Target, a replisome organizer (possibly a single domain of it): MARKRMISPNFWTDEKVGECSVQERLLFMGLISNADDEGYGRANPKLLKSLIFPYDDLRASDLEKWLSHLGGLKMLVLYKYEEQTYYYLPNFLKHQTINKPTETDFPRLETERCSITTVVIQ

Starting antibody Fv, heavy and light chains: VH: QVQLQQSGPGLVKPSGTLSLTCAVSGASNILSLYLSWVRQSPGRGLEWIGGILGKVLTKYSPSLKSRVTMSVDQPKNQFSLHLTSVTAADTAVYYCARFTEKGSYWGQGTLVTVSS VL: DIQLTQSPSSLSVSVGDRVTITCRASQAIYTRLAWYQQKPGKAPKLLLYAASKLQSGVPSRFSGSGSGTDFTLTISSLQPEDFATYYCQHNDLDKFFGGGTKVEIK

Predicted complex (target, then binder):
């Protein structure tokens, strides 16, 4: 599912990234590295804390806030399906070269009864 | 089940803007639906124009990207297509549609003619 | 962007014939392919989803196969109501269609 990922040099100069805190930028990098080959992943804050920040004294509410802000900047889409929360990285595939990509095991955005939980910042 | 009902003018002048609206019923939250526009010229194939997911994601066909915009009006449960600078080549039947992994839902279709 | 090449563009066939239509994707799309039937003046009708799964109400003479880049729609014994145009579709967030295959009476 997860594999080594590329980061575009243009990420660092994107205006949306300029509106992110250092913690939010690190979280976003962690989401890229933990996403499947289609750019999907679980957005459970306790899980993400254990995967991305295992040695830091952080609360789930910190990650919820950072995920919400990244969603508001349209850097990811947060959604819910059958009581579980997921993320999708809309620009993921534009920046990756993936040999023999693996199909997602997660519900896709067009799956019936998905509920978008992202609130876009104007 | 989601139901799609189209509205909008069937005649547009060259260089004008094609504007169509699709009313969505049978869903609790239009912002959570990935909704598309598709067109088909008389006697020709289906062409996907683009798709929109609330305010969070918009995708446009590369061939139309410079001329197309789509939007969602949540209070009215509607989403809209705007195609600018139209020519006779844009004469087609236009459909709003919802494509899921297991289903497809289509509006009734609107013939839009571009003529002086 | 994924391109779908559909062949043949048209077929002239008789009732009872076995019909085979192919769709080739420019990149691997696994099973994210749908097949549609369209008759004149009507919106397209979904026949198969996930490359091979039959939509409710679609006769069993329709079948689909393929994974990755090469996909096939088969009508085992063509019926009079099957004269139509058939489209494949990459069913992802980009919803590109193939060019279509017109199946017409010989």
């Amino acid at each position: 599912m997860a594999r080594k990922r590329m980061i575009s040099p243009n990420f660092w100069t994107d205006e949306k990234v300029g509106e992110c805190s250092v913690q939010e930028r690190l979280l976003f990098m962690g989401l890229i590295s933990n996403a499947d080959d289609e750019g999907y992943g679980r957005a459970n804050p306790k899980l993400l804390k254990s995967l991305i920040f295992p040695y830091d004294d952080l609360r789930a509410s910190d990650l919820e806030k950072w995920l919400s802000h990244l969603g508001g900047l349209k850097m990811l889409v947060l959604y819910k399906y059958e009581e579980q929360t997921y993320y999708y990285l809309p620009n993921f595939l534009k920046h990756q070269t993936i040999n023999k990509p693996t199909e997602t095991d997660f519900p896709r955005l067009e799956t019936e009864r998905c509920s978008i939980t992202t609130v876009v910042i104007q | 089940q989601v139901q799609l009902q189209q509205s909008g003018p069937g005649l547009v002048k060259p260089s004008g803007t094609l504007s169509l609206t699709c009313a969505v019923s049978g869903a609790s939250n239009i912002l959570s639906l990935y909704l598309s526009w598709v067109r088909q010229s008389p006697g020709r194939g289906l062409e996907w124009i683009g798709g929109i997911l609330g305010k969070v994601l918009t995708k446009y066909s590369p061939s139309l990207k410079s001329r197309v915009t789509m939007s969602v009006d949540q209070p009215k449960n509607q989403f809209s297509l705007h195609l600018t600078s139209v020519t006779a080549a844009d004469t087609a039947v236009y459909y709003c549609a919802r494509f899921t992994e297991k289903g497809s839902y289509w509006g009734q279709g609107t013939l839009v003619t571009v003529s002086s | 962007d994924i391109q779908l090449t559909q062949s043949p563009s048209s077929l002239s066939v008789s009732v009872g014939d076995r019909v085979t239509i192919t769709c080739r994707a420019s990149q691997a799309i696994y099973t994210r392919l749908a097949w549609y039937q369209q008759k004149p003046g009507k919106a397209p009708k979904l026949l198969l989803y996930a490359a091979s799964k039959l939509q409710s109400g679609v006769p069993s003479r329709f079948s689909g196969s393929g994974s990755g880049t090469d996909f096939t729609l088969t009508i085992s014994s063509l019926q009079p109501e099957d004269f139509a145009t058939y489209y494949c579709q990459h069913n992802d967030l980009d919803k590109f269609f193939g060019g279509g295959t017109k199946v017409e009476i010989k």

The site is mostly loops, including E38 and much of the stretch from P101 to V120, with V77 and Y88 contributed by strands. The heavy chain meets the target around E112 and I116, and the light chain around E38, E103 and R108. Residues labelled heavy or light are the antibody's, numbered sequentially along each chain; the rest are the target's. Every structure and binding change here is computed, not measured.

We begin with heavy G103N, in CDR-H3, where the glycine makes no steady contact. The variant is predicted to associate more readily than the starting design. The asparagine hydrogen-bonds to E112, and heavy E101 settles against T111. An amide donor suits a carboxylate, which may explain the gain. We keep the swap.

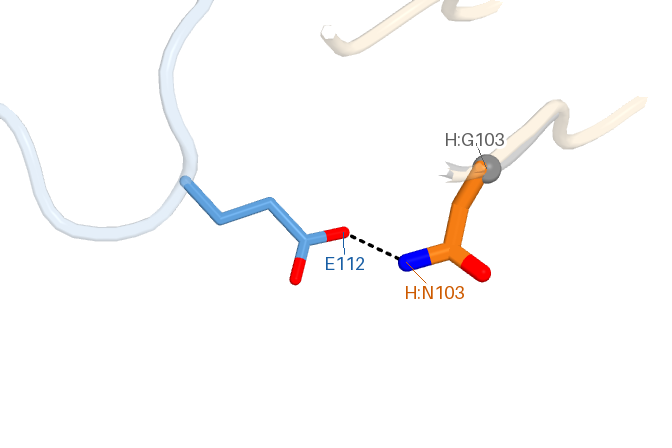
Heavy G103N beside target E112, with old side chains in gray, new ones in orange and target residues in blue. Here and below, any dashes link polar atoms that lie close in one sampled model; the discussion ignores those that don't recur across predictions.

Heavy K55N replaces a CDR-H2 lysine that only grazes K74, V120 and Q122. This variant will presumably bind on par with the best design so far. The asparagine touches V120 and its backbone hydrogen-bonds to K74, while heavy E101 leaves T111. These small changes may cancel, and the lysine stays.

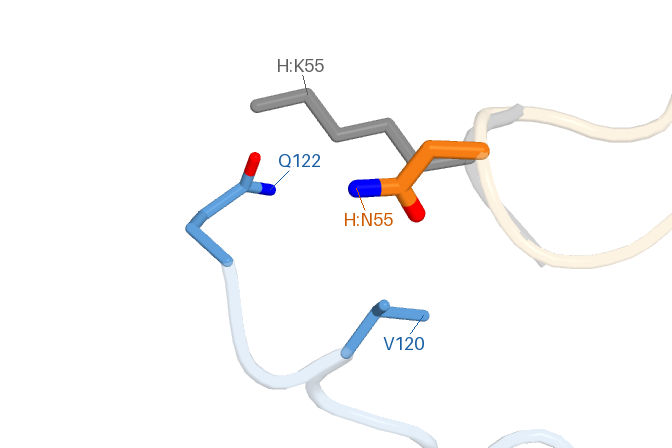
Heavy K55N with target V120 and Q122.

Heavy S32F changes a CDR-H1 serine that hydrogen-bonds to the backbone of I116. With this swap, the modelled complex weakens sharply. No reliable arrangement of the partners emerges. Phenylalanine cannot make the serine's bond and may be too bulky so near the target's backbone, so we discard it.

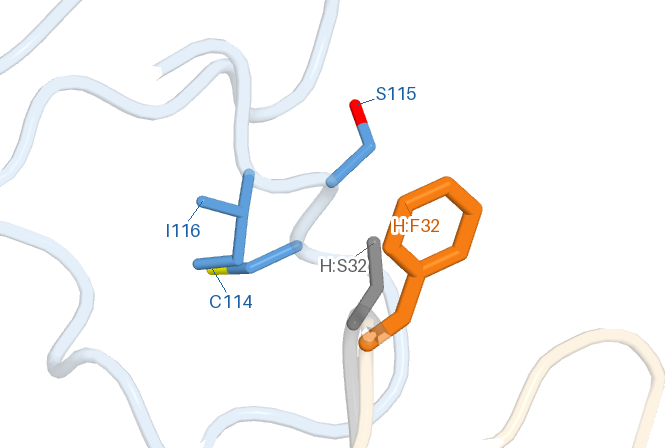
Heavy S32F with target C114, S115 and I116.

Next is heavy K55I + heavy R98K + heavy E101K + light T31K. Heavy K55 sits at the site's edge, and heavy R98 skims E110 and E112. Heavy E101 touches T111 and bonds to the backbone of E112, while light T31 bonds to E103. This binder is expected to hold the target far less avidly than the best design so far. Its placement is too uncertain to read contacts from. Disrupted hydrogen bonds are a possible cause, but no single swap can be blamed, and none is kept.

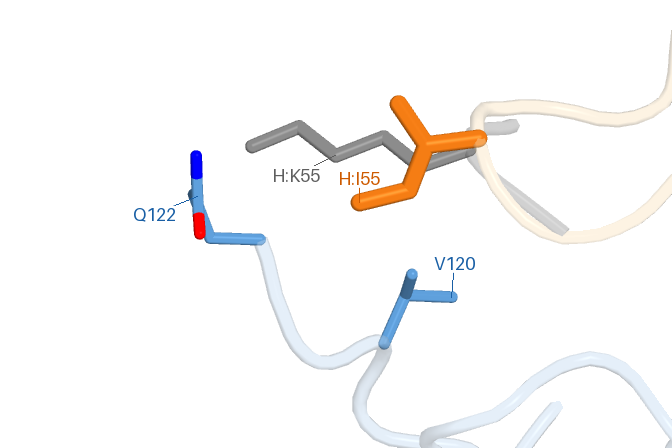
Heavy K55I with target V120 and Q122.

Heavy S32D returns to the serine bonded to the I116 backbone. The variant is predicted to associate more readily than the best design so far. Aspartate preserves that bond and rests against S115, although heavy E101 loses T111. Taken with the phenylalanine result, this suggests the position wants a short polar side chain, and a carboxylate may accept the backbone's hydrogen bond especially well. We carry it forward.

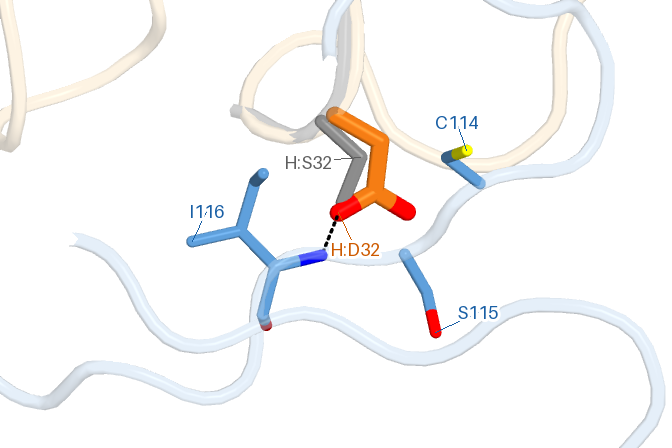
Heavy S32D with target C114, S115 and I116.

Heavy Y105V replaces a CDR-H3 tyrosine that hydrogen-bonds to E112. Predicted binding is on par with the best design so far. Valine makes no steady contact, and heavy N103 also loses its bond to E112. The contacts do not explain why this costs so little, which cautions us against crediting any one bond to E112. The tyrosine stays.

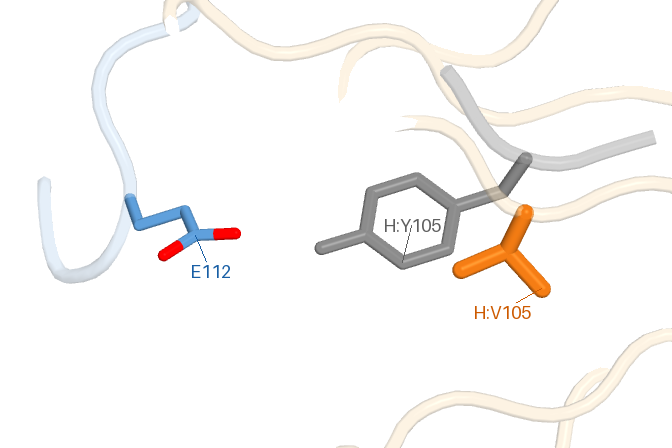
Heavy Y105V with target E112.

Heavy V56Y alters a CDR-H2 valine nestled among V77, I116, T118 and V120. The swap weakens the modelled complex. Tyrosine still reaches I116, T118 and V120 but loses V77. This largely hydrophobic patch probably fits a compact branched side chain better than a long ring, so we retain valine.

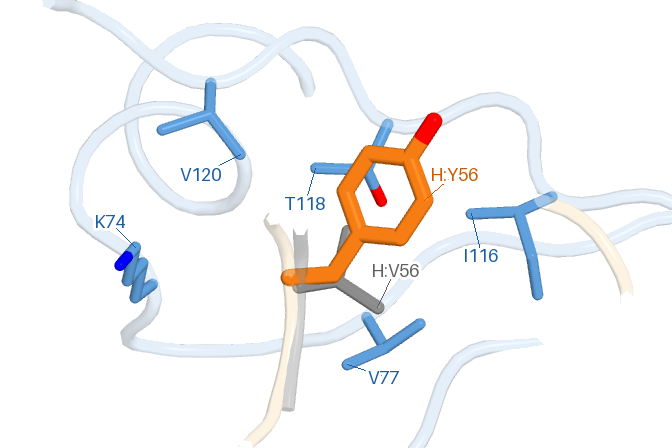
Heavy V56Y with target K74, V77, I116, T118 and V120.

Now consider heavy K55N + light R32Y + light D92S + light D94E. Heavy K55 brushes K74 and V120. Light R32, in CDR-L1, forms a salt bridge with E38 but lies against the positive R108. In CDR-L3, light D92 sits near the negative E110, and light D94 has no steady partner. This binder is expected to hold the target more avidly than the best design so far.

Light Y32 hydrogen-bonds to E38 and lies against E38, E103 and R108. Light S92 makes only glancing contact, light E94 makes none that lasts, and heavy N55 touches V120. The backbone of light N91 gains a bond to R108, and heavy E101 re-engages T111 and the E112 backbone. Relief of like-charge repulsion is a plausible reason, particularly as heavy K55N alone changed little earlier, but the light swaps cannot be separated. All four go forward.

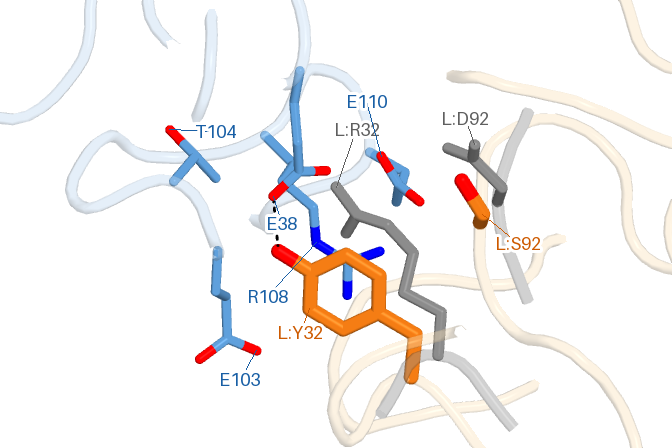
Light R32Y + light D92S with target E38, E103, T104, R108 and E110.

Heavy E101Y + heavy Y105R + light Y32E + light S92G follows. Heavy E101 meets T111 and the E112 backbone, and heavy Y105 bonds to E112. Light Y32 spans E38, E103 and R108, while light S92 skims R108 and E110. The variant is predicted to associate far less readily than the best design so far. Heavy Y101 meets E103 and R108 instead, heavy R105 and light G92 have no steady partners, and light N91 loses its bond. Like charges now face each other: light E32 near E38, and heavy K59 near K94. Repulsion and lost bonds may both contribute, and we drop the set.

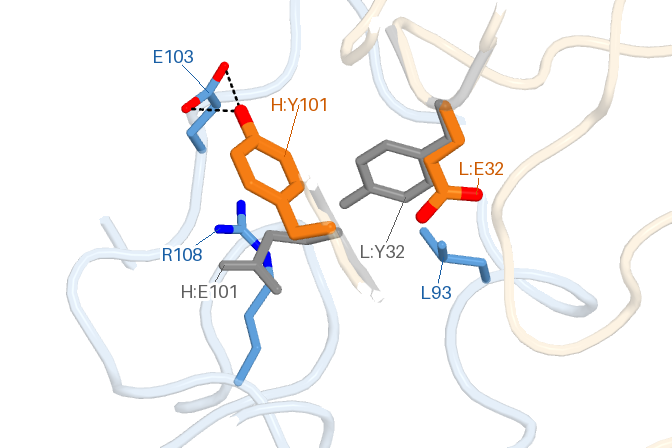
Light Y32E + heavy E101Y, with the old binder laid onto the new pose, near target L93, E103 and R108.

In light Y30F + light Y32T + light N91Q + light S92L, the old light Y30 covers E38, P101, T102 and E103. Light Y32 bridges E38, E103 and R108, light N91 bonds to R108 through its backbone, and light S92 is marginal. This variant will presumably bind about as well as the best design so far. Light F30 keeps the tyrosine's contacts, while light T32 and light Q91 hardly reach the target. Light L92 leans on R108 and heavy Y34 on E110, though heavy E101 nears the like-charged E112. Gains may offset losses, and nothing is adopted.

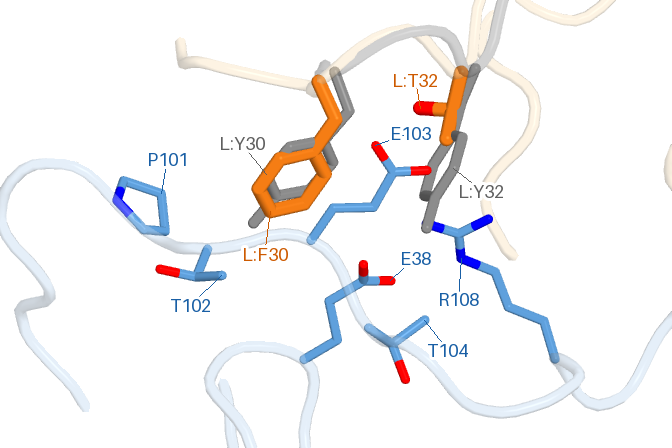
Light Y30F + light Y32T with target E38, P101, T102, E103, T104 and R108.

Light Y30H changes only the ring covering E38 and P101 to E103. The modelled complex holds about as well as before. Histidine keeps P101, T102 and E103 but loses E38, and heavy Y34 touches E110. A flat ring on this loop seems to matter more than the tyrosine's hydroxyl. We leave the tyrosine in place.

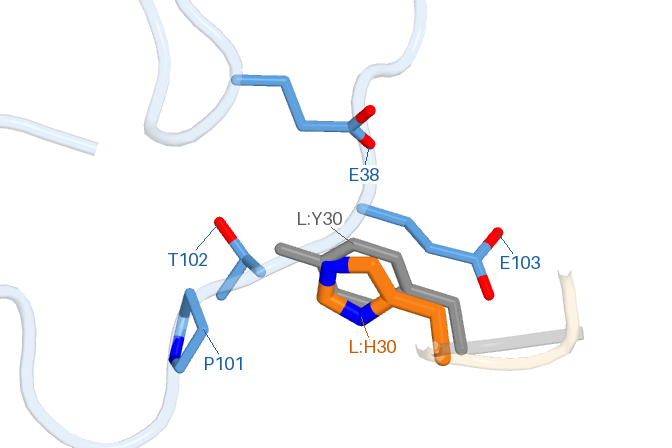
Light Y30H with target E38, P101, T102 and E103.

Heavy F99L + heavy T100D + heavy N103H + light Y30W alters that same ring, along with heavy F99, which brushes E110, and heavy T100 and heavy N103, which bond to E112. This binder is expected to hold the target far less avidly than the best design so far. No dependable binding geometry is found. Aspartate beside E112 could be repelled, and tryptophan could be too large, but neither is tested alone. We reject the set.

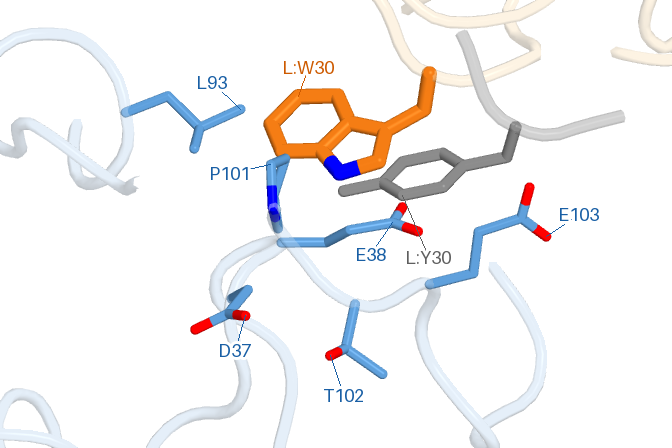
Light Y30W with target D37, E38, L93, P101, T102 and E103.

Light L93Y replaces a CDR-L3 leucine resting against Y88 and L109. The variant is predicted to associate less readily than the best design so far. Yet tyrosine keeps both neighbours and adds hydrogen bonds to Y40 and the L109 backbone. The contacts do not explain the loss; perhaps the ring is strained or its hydroxyl is costly to bury. Leucine stays.

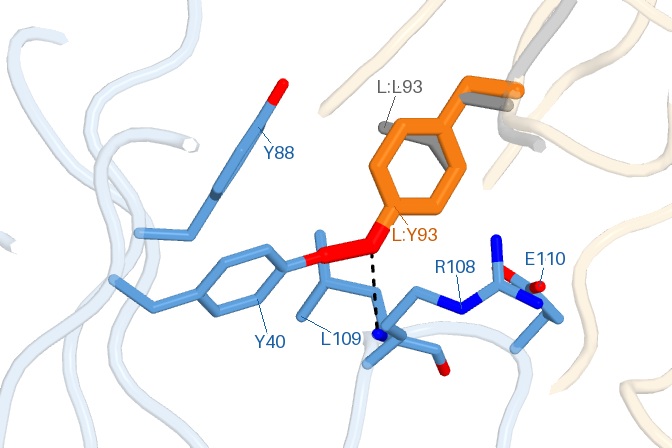
Light L93Y with target Y40, Y88, R108, L109 and E110.

In heavy L53R + heavy N55Y + heavy V56L + heavy E101D, heavy L53 starts against L109 and I116, heavy N55 against V120, and heavy V56 among V77, I116, T118 and V120. Heavy E101 meets T111 and the E112 backbone. This variant will presumably bind far more weakly than the best design so far. Its position on the target is unresolved. Adding charge and bulk to a hydrophobic patch is a likely problem, though the swaps cannot be judged separately, and none is kept.

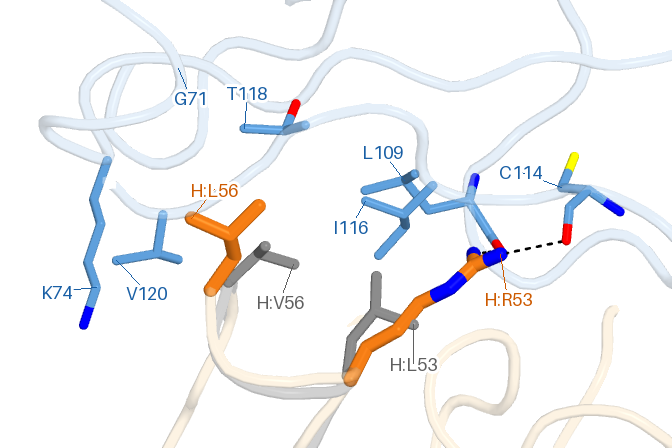
Heavy V56L + heavy L53R with target G71, K74, L109, C114, I116, T118 and V120.

Heavy L53I changes just the leucine against L109 and I116. The modelled complex is about as stable as before. Isoleucine keeps both contacts, heavy Y34 touches E110, heavy N55 gains a backbone bond to K74, and heavy V56 loses V77. Either hydrophobic isomer appears to serve, and we keep leucine.

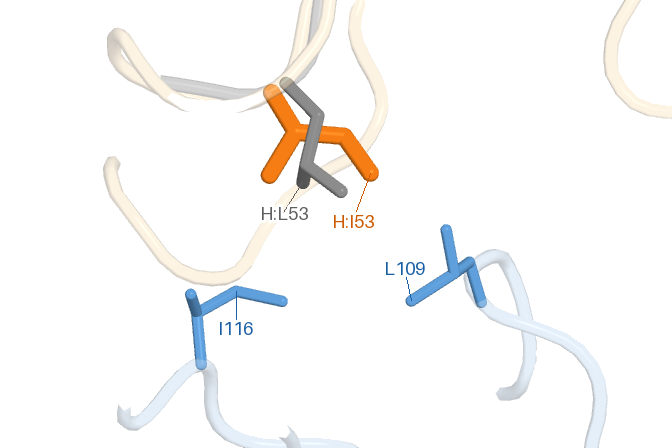
Heavy L53I with target L109 and I116.

The best design overall carries heavy S32D + heavy K55N + heavy G103N + light R32Y + light D92S + light D94E. It is predicted to bind far better than the start, with a confidently modelled interface.

Final sequences: VH: QVQLQQSGPGLVKPSGTLSLTCAVSGASNILDLYLSWVRQSPGRGLEWIGGILGNVLTKYSPSLKSRVTMSVDQPKNQFSLHLTSVTAADTAVYYCARFTEKNSYWGQGTLVTVSS VL: DIQLTQSPSSLSVSVGDRVTITCRASQAIYTYLAWYQQKPGKAPKLLLYAASKLQSGVPSRFSGSGSGTDFTLTISSLQPEDFATYYCQHNSLEKFFGGGTKVEIK

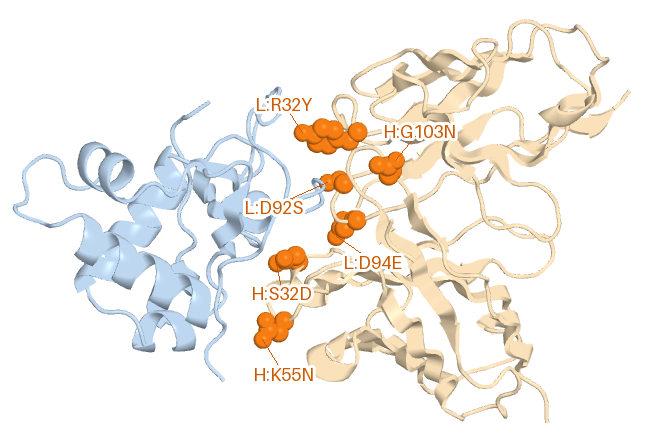
The final complex, with the target pale blue, the binder pale orange and side chains that differ from the start as orange spheres.

For this target, the predictions favor compact hydrophobic side chains on the surface formed by V77, Y88, L109, I116 and V120: leucine or isoleucine at heavy 53, valine at heavy 56 and leucine at light 93. They favor aspartate at heavy 32 for the I116 backbone, and a modest aromatic ring at light 30 over P101 to E103. Around E112, they favor neutral hydrogen-bond donors at heavy 100 and 103, while the tyrosine at heavy 105 appears replaceable. The favored design also keeps heavy E101 at T111, light T31 at E103 and the salt bridge from light K95 to E110, though none was tested alone.

Where E38, R108 and E110 mix opposite charges, neutral residues at light 32 and 92 appear to fit best. The predictions argue against placing like charges together there, and against large rings at heavy 32, heavy 56 or light 93, even when a ring adds contacts.